Biochemist: This site on FliW, a flagellar assembly protein from Cohnella, poses a mixed problem. Greasy side chains such as the target's Phe45, Phe66 and Ile102 lie close to charged ones such as Asp40, Glu76 and Lys85, and a strand edge near Asp71 offers open backbone groups. A binder has to cover the grease without stranding polar groups. Here are the two chains we start from.
Target, FliW: MIIQSSVLGEVEIEAEKAVKFTQGMPGFEDTTSFVLLQPDPSLPFTYMQSLDQAEVVFLLADPFVFSPEYDLRLSEDTVEELQIKGEQDVQVWSVVTLRESIETATMNLLAPVVINVREKLGRQVVLTSSNYSTRQLLSPAASREETKSTGDGA
Starting binder, 67 residues: SRKVIFRDEDGNEVEIEPEPYDREEYREMLERKAREAIRALRKGKGNRPAIAALLALILLALYFLFA

Predicted structure:
């Protein structure tokens, strides 16, 4: 199928690549179908383009590349909801927020986006037992992070 | 540590370690891909908006990981 992306222009995708977000994305609950537009899988970024609303697109970063100490445990409820059965099913991404300048770009480590790439199911998951920031700086000089946030990153 | 942990339907704990990478090799790969993207844009071959978006992501990665 051919879609219009506000970022990539006209893009041909396979319909089977569509990912259903079981609860939508916070603030965008009217869109539940997305596609990952990865220009190159070796890059630590991807776009997540809504198939329901062409103007809705998220920039995602690989949190394990930008925060080497990042660990997470998926709850049994998340595993069940996303039908995760093995390690090959799981991708984890962090939503990036770009602001006035590139030095202040952040990623949401508290509420990662978790995708079952086999079943094509995804959701944003809040890590309630962690102290990760919703506004973790992407910069390599970002040892200075805000230790607290409102928990409203996406 | 860099891991994802979950319990599968049989009750077994599964640990996924993200693939390690050599930082210098990764930087060189990104720089090579940036040069290739620039060359493609100059030659006018392919989907220019997609190539420009790719180049933008490569440059972001170089900036955030290696600047």
């Amino acid at each position: 199928m051919i879609i219009q992306s506000s970022v990539l222009g006209e893009v041909e995708i396979e319909a089977e690549k569509a990912v259903k977000f079981t609860q939508g994305m916070p603030g965008f609950e009217d869109t539940t179908s997305f596609v990952l537009l990865q220009p190159d899988p070796s890059l630590p970024f991807t776009y997540m383009q809504s198939l329901d609303q062409a103007e809705v697109v998220f920039l995602l970063a690989d949190p394990f590349v930008f925060s080497p100490e990042y660990d997470l445990r998926l709850s049994e409820d998340t595993v069940e909801e996303l039908q995760i059965k093995g390690e090959q099913d799981v991708q984890v991404w962090s939503v990036v927020t770009l602001r006035e300048s590139i030095e202040t770009a952040t990623m949401n480590l508290l509420a990662p986006v978790v995708i079952n790439v086999r079943e094509k199911l995804g959701r944003q998951v809040v890590l309630t037992s962690s102290n990760y920031s919703t506004r973790q700086l992407l910069s390599p000089a970002a040892s200075r992070e805000e230790t607290k946030s409102t928990g409203d990153g996406a | 540590s860099r891991k994802v942990i979950f319990r599968d339907e049989d009750g077994n704990e599964v640990e996924i370690e993200p693939e390690p990478y050599d930082r210098e090799e990764y930087r060189e790969m990104l720089e090579r891909k940036a040069r290739e993207a620039i060359r493609a844009l100059r030659k006018g071959k392919g989907n220019r908006p997609a190539i420009a978006a790719l180049l933008a992501l490569i440059l972001l990665a170089l900036y955030f990981l290696f600047a």

Structural biologist: The binder lays its first strand along the target's strand edge and a long second helix over the greasy patch, with a shorter first helix beside it. Every verdict on binding here comes from a computed judgement of the interface, and the structures are models too; nothing has been measured.

Biochemist: Start with p.Leu60Lys. Leu60 sits on the binder's second helix, against target Phe45 and Ile102. What does a charged side chain do there?

Structural biologist: There is no predicted change, so the working design stays as it is. Lys60 still covers target Phe45 and swaps Ile102 for Leu98, while the binder's neighbouring Ala61 loses its own contact with Phe45. Probably lysine's long carbon chain stands in for much of the leucine.

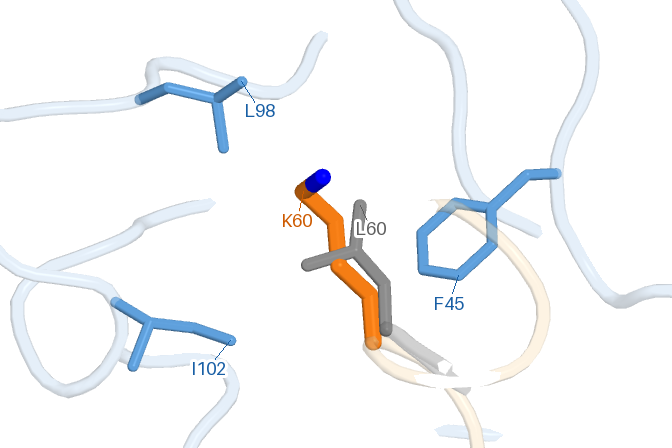
p.Leu60Lys, with the old side chain in gray, the new one in orange and target residues Phe45, Leu98 and Ile102 in blue. Each close-up shows one of several predicted models, with close polar atoms joined by dashes; the text goes by what most predictions agree on, which may be fewer bonds.

Biochemist: The next round pairs two changes on the same helix, p.Ala53Gly and p.Ala61Leu. Ala53 touches target Leu8, and Ala61 rests on target Pro44 and Phe45.

Structural biologist: The pair ranks worse in the predictions and is dropped. Leu61 keeps both contacts and adds target Phe66, but Gly53 lets go of Leu8 and only grazes Tyr47. Glycine has no side chain to fill the space, which may be part of the cost, though the pair can't be split.

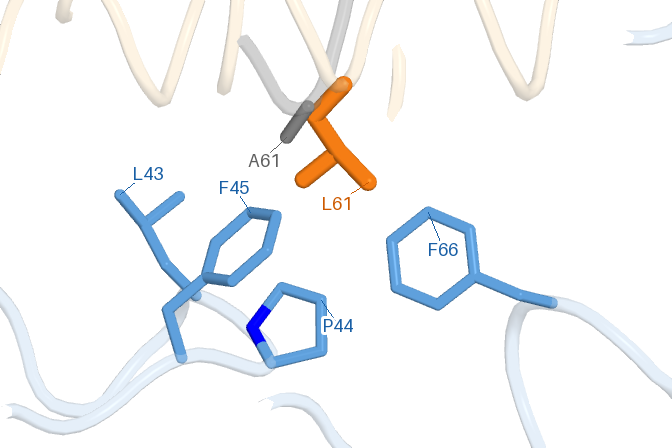
p.Ala61Leu, shown with target residues Leu43, Pro44, Phe45 and Phe66.

Biochemist: Then p.Leu60Phe together with p.Leu65Ala. Leu65 is near the end of the second helix, covering target Val65 and Phe66.

Structural biologist: Here the predicted loss is large, and the working design is unchanged. Phe60 holds the same two target residues as Leu60 did, Phe45 and Ile102. Ala65 still reaches Val65 and Phe66, and the binder's Tyr63 loses Ile102. My inference is that the small alanine buries less greasy surface, but the bulkier Phe60 could share the blame.

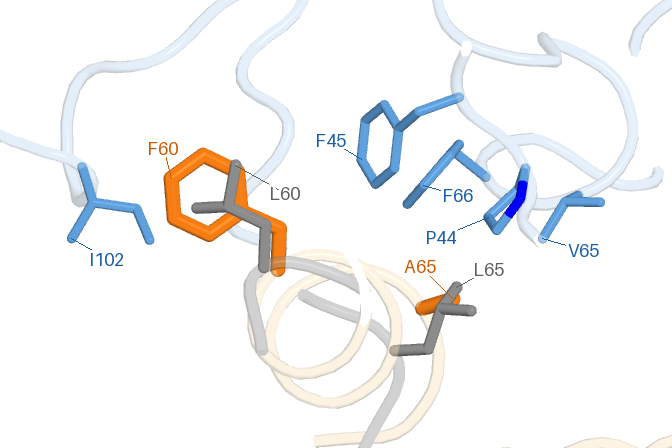
p.Leu60Phe and p.Leu65Ala, shown with target residues Pro44, Phe45, Val65, Phe66 and Ile102.

Biochemist: Now the first strand, with p.Phe6Leu. Phe6 lies among target Leu74, Val79, Ile84, Gly86 and Glu87.

Structural biologist: Predicted affinity decreases, so Phe6 stays. Leu6 keeps Leu74 and picks up Val90, but gives up the other four target residues. A smaller side chain without the aromatic ring likely leaves that pocket underfilled, and this change is on its own, so the loss belongs to it.

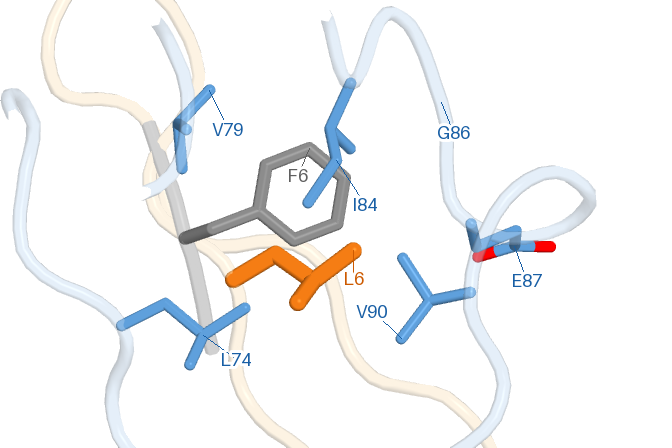
p.Phe6Leu, shown with target residues Leu74, Val79, Ile84, Gly86, Glu87 and Val90.

Biochemist: What about p.Glu13Ile? Glu13, on the second strand, forms a salt bridge with target Arg73.

Structural biologist: It ranks level with the working design, which is kept. Ile13 has no lasting contact with the target, so the salt bridge is simply gone. Perhaps that charge pair adds little to the predicted binding.

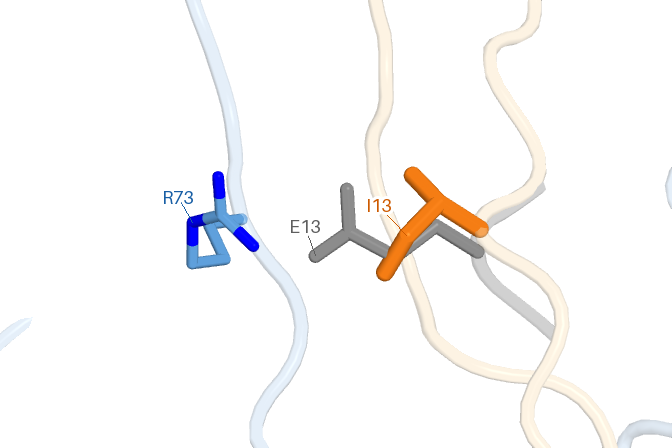
p.Glu13Ile, shown with target residue Arg73.

Biochemist: Next, p.Arg2Trp with p.Phe64Leu. Arg2 sits in the leading loop, where its side chain hydrogen-bonds to the backbone of target Phe64 and its own backbone bonds to Asp71. The binder's Phe64, on the second helix, nestles among target Phe66, Ile102, Ala105, Leu138 and Ser139.

Structural biologist: The predicted effect is neutral, and neither change is carried forward. Trp2 leans on target Phe64 and pairs its backbone with Pro68. Leu64 keeps Phe66, Leu138 and Ser139 but drops Ile102 and Ala105. Leucine is still greasy, which may be enough here, although one change could be masking the other.

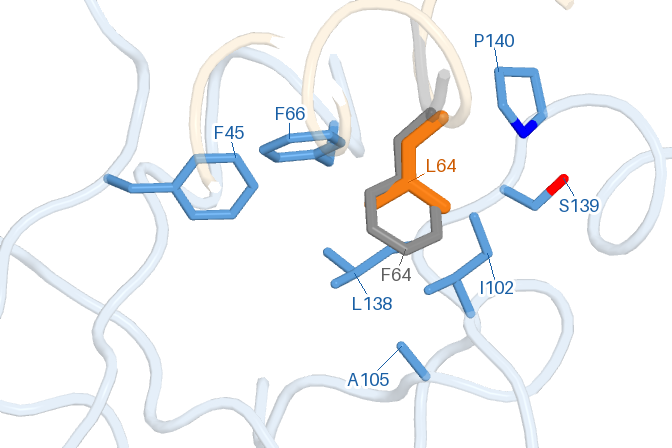
p.Phe64Leu, shown with target residues Phe45, Phe66, Ile102, Ala105, Leu138, Ser139 and Pro140.

Biochemist: Back to the first strand for p.Lys3Ala and p.Arg7Glu. Lys3 pairs its backbone with target Asp71 and Leu72, and Arg7 makes a salt bridge with target Glu76.

Structural biologist: Again no predicted change, and the working design stands. Ala3 keeps the backbone pairing with Leu72 and loses the bond to Asp71. Glu7 now sits near Glu76, like charge beside like charge, which should be unfavorable. The contacts don't explain why the pair gets away with it.

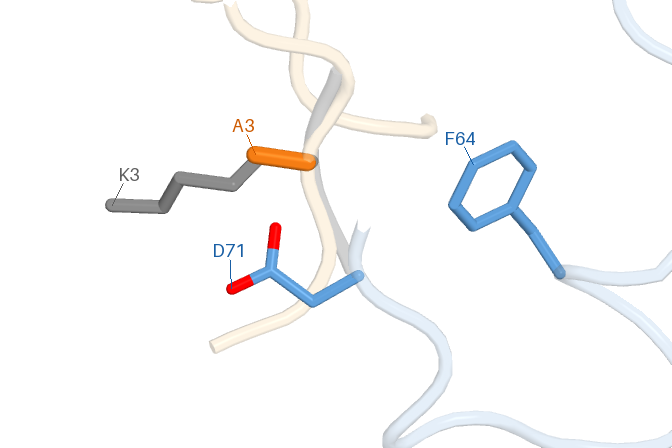
p.Lys3Ala, shown with target residues Phe64 and Asp71.

Biochemist: The following round joins p.Glu9Asp and p.Lys33Asn. Glu9 is in a loop, just grazing target Lys85. Lys33, on the first helix, forms a salt bridge with target Asp40.

Structural biologist: This one brings a predicted loss, so both revert. Asp9 gains a salt bridge with Lys85, while Asn33 keeps only a hydrogen bond to Asp40. The binder's Met29 also loses target Ser42. A neutral asparagine can't match lysine's charge against an aspartate, which is a likely cause but not one this pair proves.

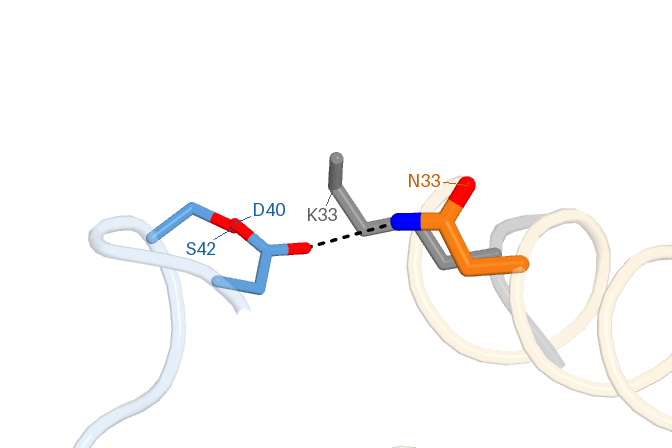
p.Lys33Asn, shown with target residues Asp40 and Ser42.

Biochemist: p.Glu9Asp returns, this time with p.Tyr26Arg. Tyr26 opens the first helix, and its side chain hydrogen-bonds to the backbone of target Ser42.

Structural biologist: The two together come out even with the working design, which is retained. Asp9 again bridges to Lys85, and Arg26 makes the same kind of bond to Ser42's backbone as the tyrosine did. Keeping a polar group there may be what matters. The result also makes Asp9 a less likely culprit in the previous round.

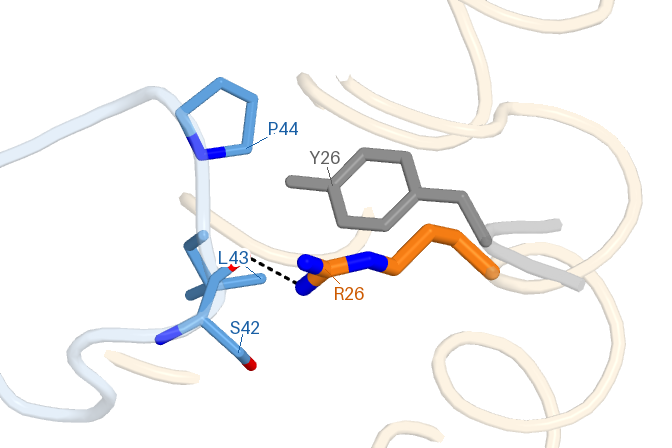
p.Tyr26Arg, shown with target residues Ser42, Leu43 and Pro44.

Biochemist: Consider p.Arg7Lys alongside p.Ala61Arg, then. One keeps its charge on the first strand; the other puts charge on the second helix.

Structural biologist: Together they rank worse in the predictions, and the working design is untouched. Lys7 preserves the salt bridge with target Glu76. Arg61 holds Pro44 and gains Leu43 but loses Phe45, and the binder's Leu65 loses Val65. A large charged side chain probably suits this greasy patch poorly, so I'd suspect Arg61 first.

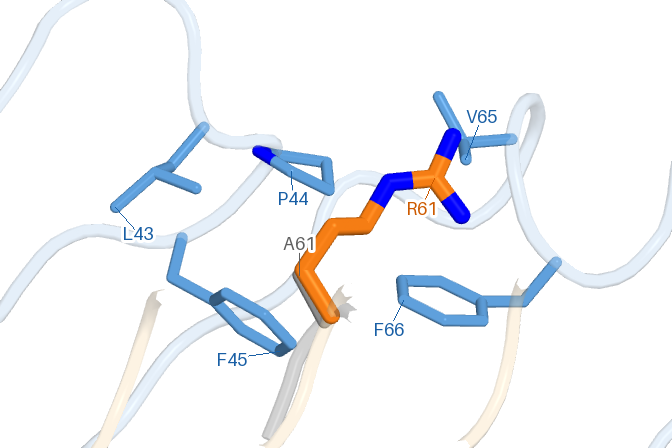
p.Ala61Arg, shown with target residues Leu43, Pro44, Phe45, Val65 and Phe66.

Biochemist: Next come p.Ile5Thr and p.Pro49Lys. Ile5 pairs its backbone with target Leu72 and Leu74 and rests its side chain on Arg73. Pro49, at the start of the second helix, only grazes target Leu8.

Structural biologist: A predicted gain, and both changes enter the working design. Thr5 keeps the backbone pairing but gives up Arg73. Lys49 does much more than proline did: its side chain hydrogen-bonds to the backbone of target Ser6 and lies against Val7 and Leu8. That new polar contact is the likelier source of the gain, though the pair doesn't isolate it.

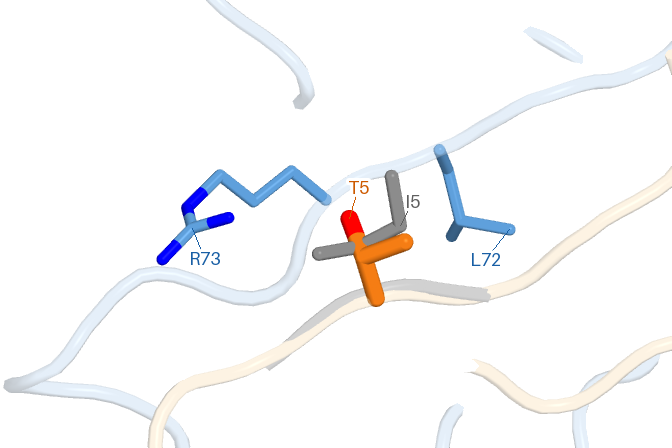
p.Ile5Thr, shown with target residues Leu72 and Arg73.

Biochemist: On that new background, p.Leu30Val. Leu30 is on the first helix, with only a marginal touch on target Leu43.

Structural biologist: Predicted affinity decreases, and Leu30 is kept. Oddly, Val30 sits more firmly against Leu43, and the binder's Ala53 gains contacts with Leu8 and Tyr47. The contacts at the interface don't account for the loss.

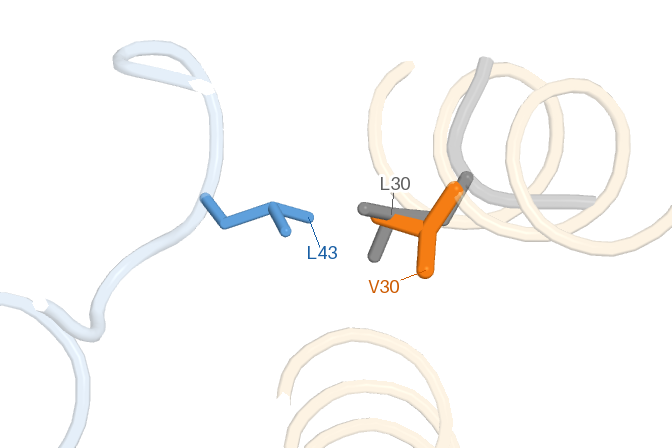
p.Leu30Val, shown with target residue Leu43.

Biochemist: And p.Ala50Gln, right beside Lys49? Ala50 also has just a slight touch on target Leu8.

Structural biologist: This ranks better in the predictions, and Gln50 joins the working design. Its side chain hydrogen-bonds to the backbone of target Leu8 and Glu10, and it also covers Leu8. As a single change it earns the credit itself, presumably because its polar amide satisfies backbone groups that alanine cannot.

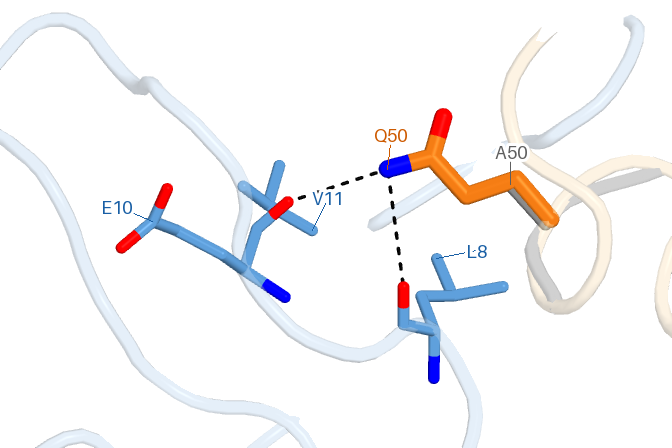
p.Ala50Gln, shown with target residues Leu8, Glu10 and Val11.

Biochemist: One turn further along that helix is p.Ala53Tyr. Ala53 lightly touches target Val7, Leu8 and Tyr47.

Structural biologist: The predicted effect is negative, so Ala53 remains. Tyr53 gathers plenty: contacts with target Leu8, Pro39 and Tyr47, and hydrogen bonds to the backbone of Leu37 and Tyr47. But Lys49 loses its bond to Ser6 and its contact with Val7, and Phe6 loses Val90. The ring's bulk may be disturbing its neighbours.

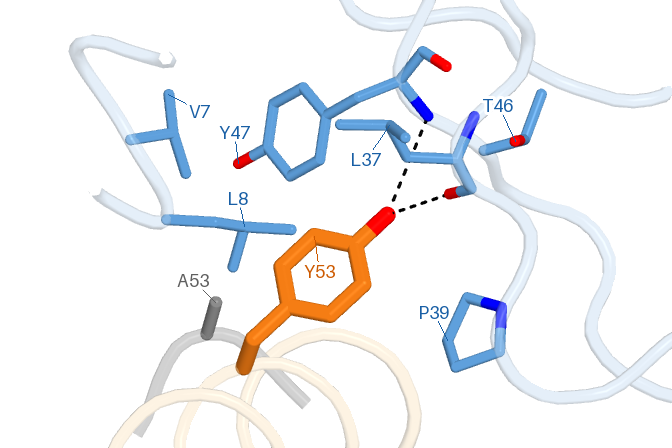
p.Ala53Tyr, shown with target residues Val7, Leu8, Leu37, Pro39, Thr46 and Tyr47.

Biochemist: p.Lys3Ala comes back, paired with p.Lys43Asn. Lys3 now pairs its backbone with target Tyr70 and Leu72 and lies against Asp71. Lys43, on the first helix, has no lasting target contact.

Structural biologist: The pair matches the working design in the predictions, and nothing is carried forward. Ala3 keeps the backbone pairing with Leu72 but loses Tyr70 and Asp71, and Asn43 is as detached as Lys43 was. The lysine side chain at position 3 may simply contribute little.

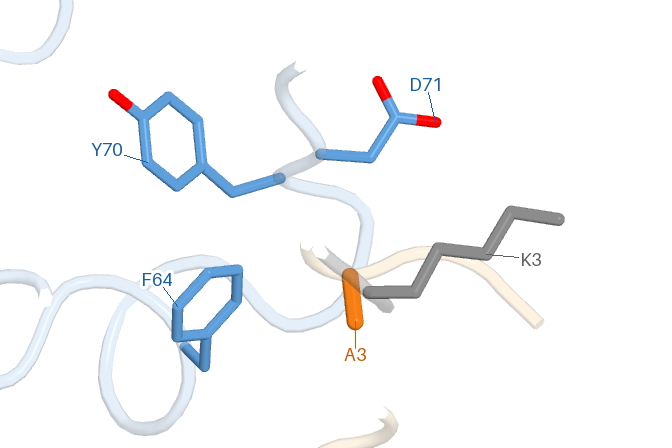
p.Lys3Ala on the updated working design, shown with target residues Phe64, Tyr70 and Asp71.

Biochemist: Now p.Glu13Leu with p.Tyr26Asp, which revisits two positions at once.

Structural biologist: Another predicted loss, and both are set aside. Leu13 gives up the salt bridge with target Arg73, and Asp26 no longer reaches Ser42. The salt bridges from Arg7 to Glu76 and from Glu9 to Lys85 vanish as well. Since p.Glu13Ile alone was neutral, suspicion falls on Asp26, perhaps too short to make tyrosine's contact, but leucine isn't isoleucine and the pair stays unresolved.

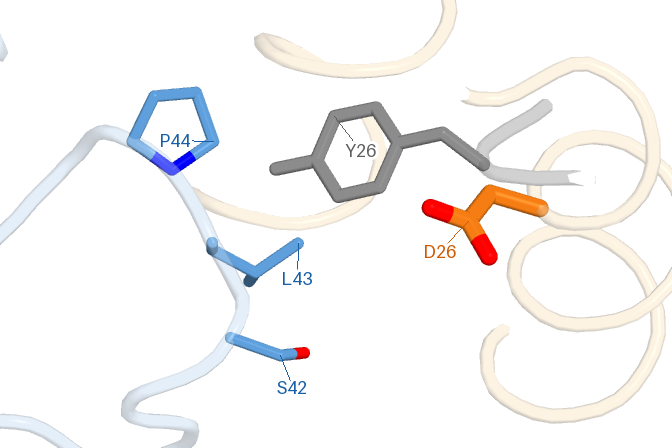
p.Tyr26Asp, shown with target residues Ser42, Leu43 and Pro44.

Biochemist: p.Thr5Ile undoes one earlier change, and it comes with p.Phe64Leu. Does either matter on this background?

Structural biologist: Not visibly: predicted affinity holds steady, and the working design keeps Thr5 and Phe64. Ile5 regains target Arg73 with its backbone pairing intact. Leu64 retains Phe66, Ile102, Leu138 and Ser139, losing only Ala105. One greasy side chain seems able to replace another at position 64.

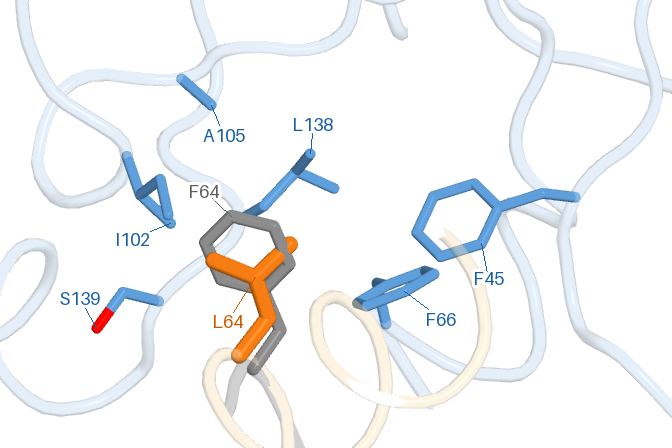
p.Phe64Leu on the updated working design, shown with target residues Phe45, Phe66, Ile102, Ala105, Leu138 and Ser139.

Biochemist: So which design is the overall best?

Structural biologist: The one carrying p.Ile5Thr, p.Pro49Lys and p.Ala50Gln, which ranks better than the starting binder in the predictions. Whether it binds in reality is unknown.
Best design: SRKVTFRDEDGNEVEIEPEPYDREEYREMLERKAREAIRALRKGKGNRKQIAALLALILLALYFLFA

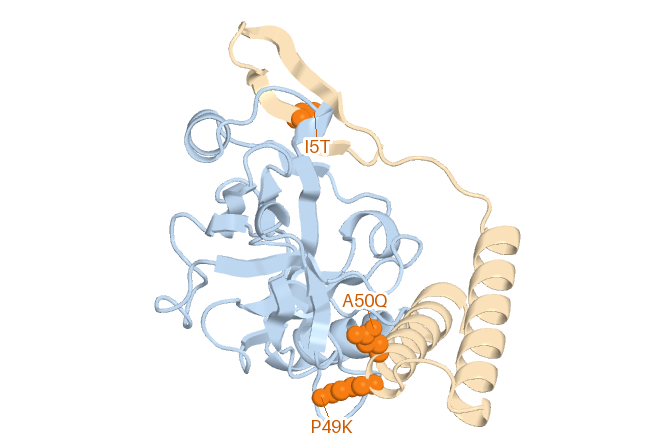
The whole complex, with the target in pale blue, the binder in pale orange and the side chains that differ from the start as orange spheres.

Biochemist: What, then, does this target want from a binder?

Structural biologist: The predictions favor polar side chains at the start of the second helix, where the target's loop from Ser5 to Glu10 exposes backbone groups. Gln50 is the clearest case; Lys49 is a probable one, since it arrived with Thr5. Position 53, close by, is best left as a small alanine: tyrosine costs predicted affinity by itself, and glycine appears in a losing pair.

Biochemist: And the greasy surface?

Structural biologist: Position 6 wants a large aromatic, because leucine alone loses ground. Position 64 accepts phenylalanine or leucine. Leu65 looks worth keeping, and Ala61 is safer than arginine or leucine, but those readings come from paired changes. Position 60 tolerates lysine, while phenylalanine there is untested apart from Ala65. Leu30 should stay, for reasons the contacts don't show.

Biochemist: That leaves the strand edge and the charges.

Structural biologist: Along the first strand, backbone pairing with target Leu72 and Leu74 persists through the changes at position 5, so threonine and isoleucine both look usable. Charge matters unevenly. Lys33 opposite target Asp40 seems worth keeping, and position 26 seems to want a side chain that reaches Ser42's backbone, as tyrosine and arginine do and aspartate doesn't. The salt bridge from Glu13 to Arg73 looks dispensable, and even reversing Arg7 near Glu76 shows no predicted penalty in its pair. The things to avoid are underfilling the pocket around Phe6, crowding position 53, and counting contacts as if each one were a gain.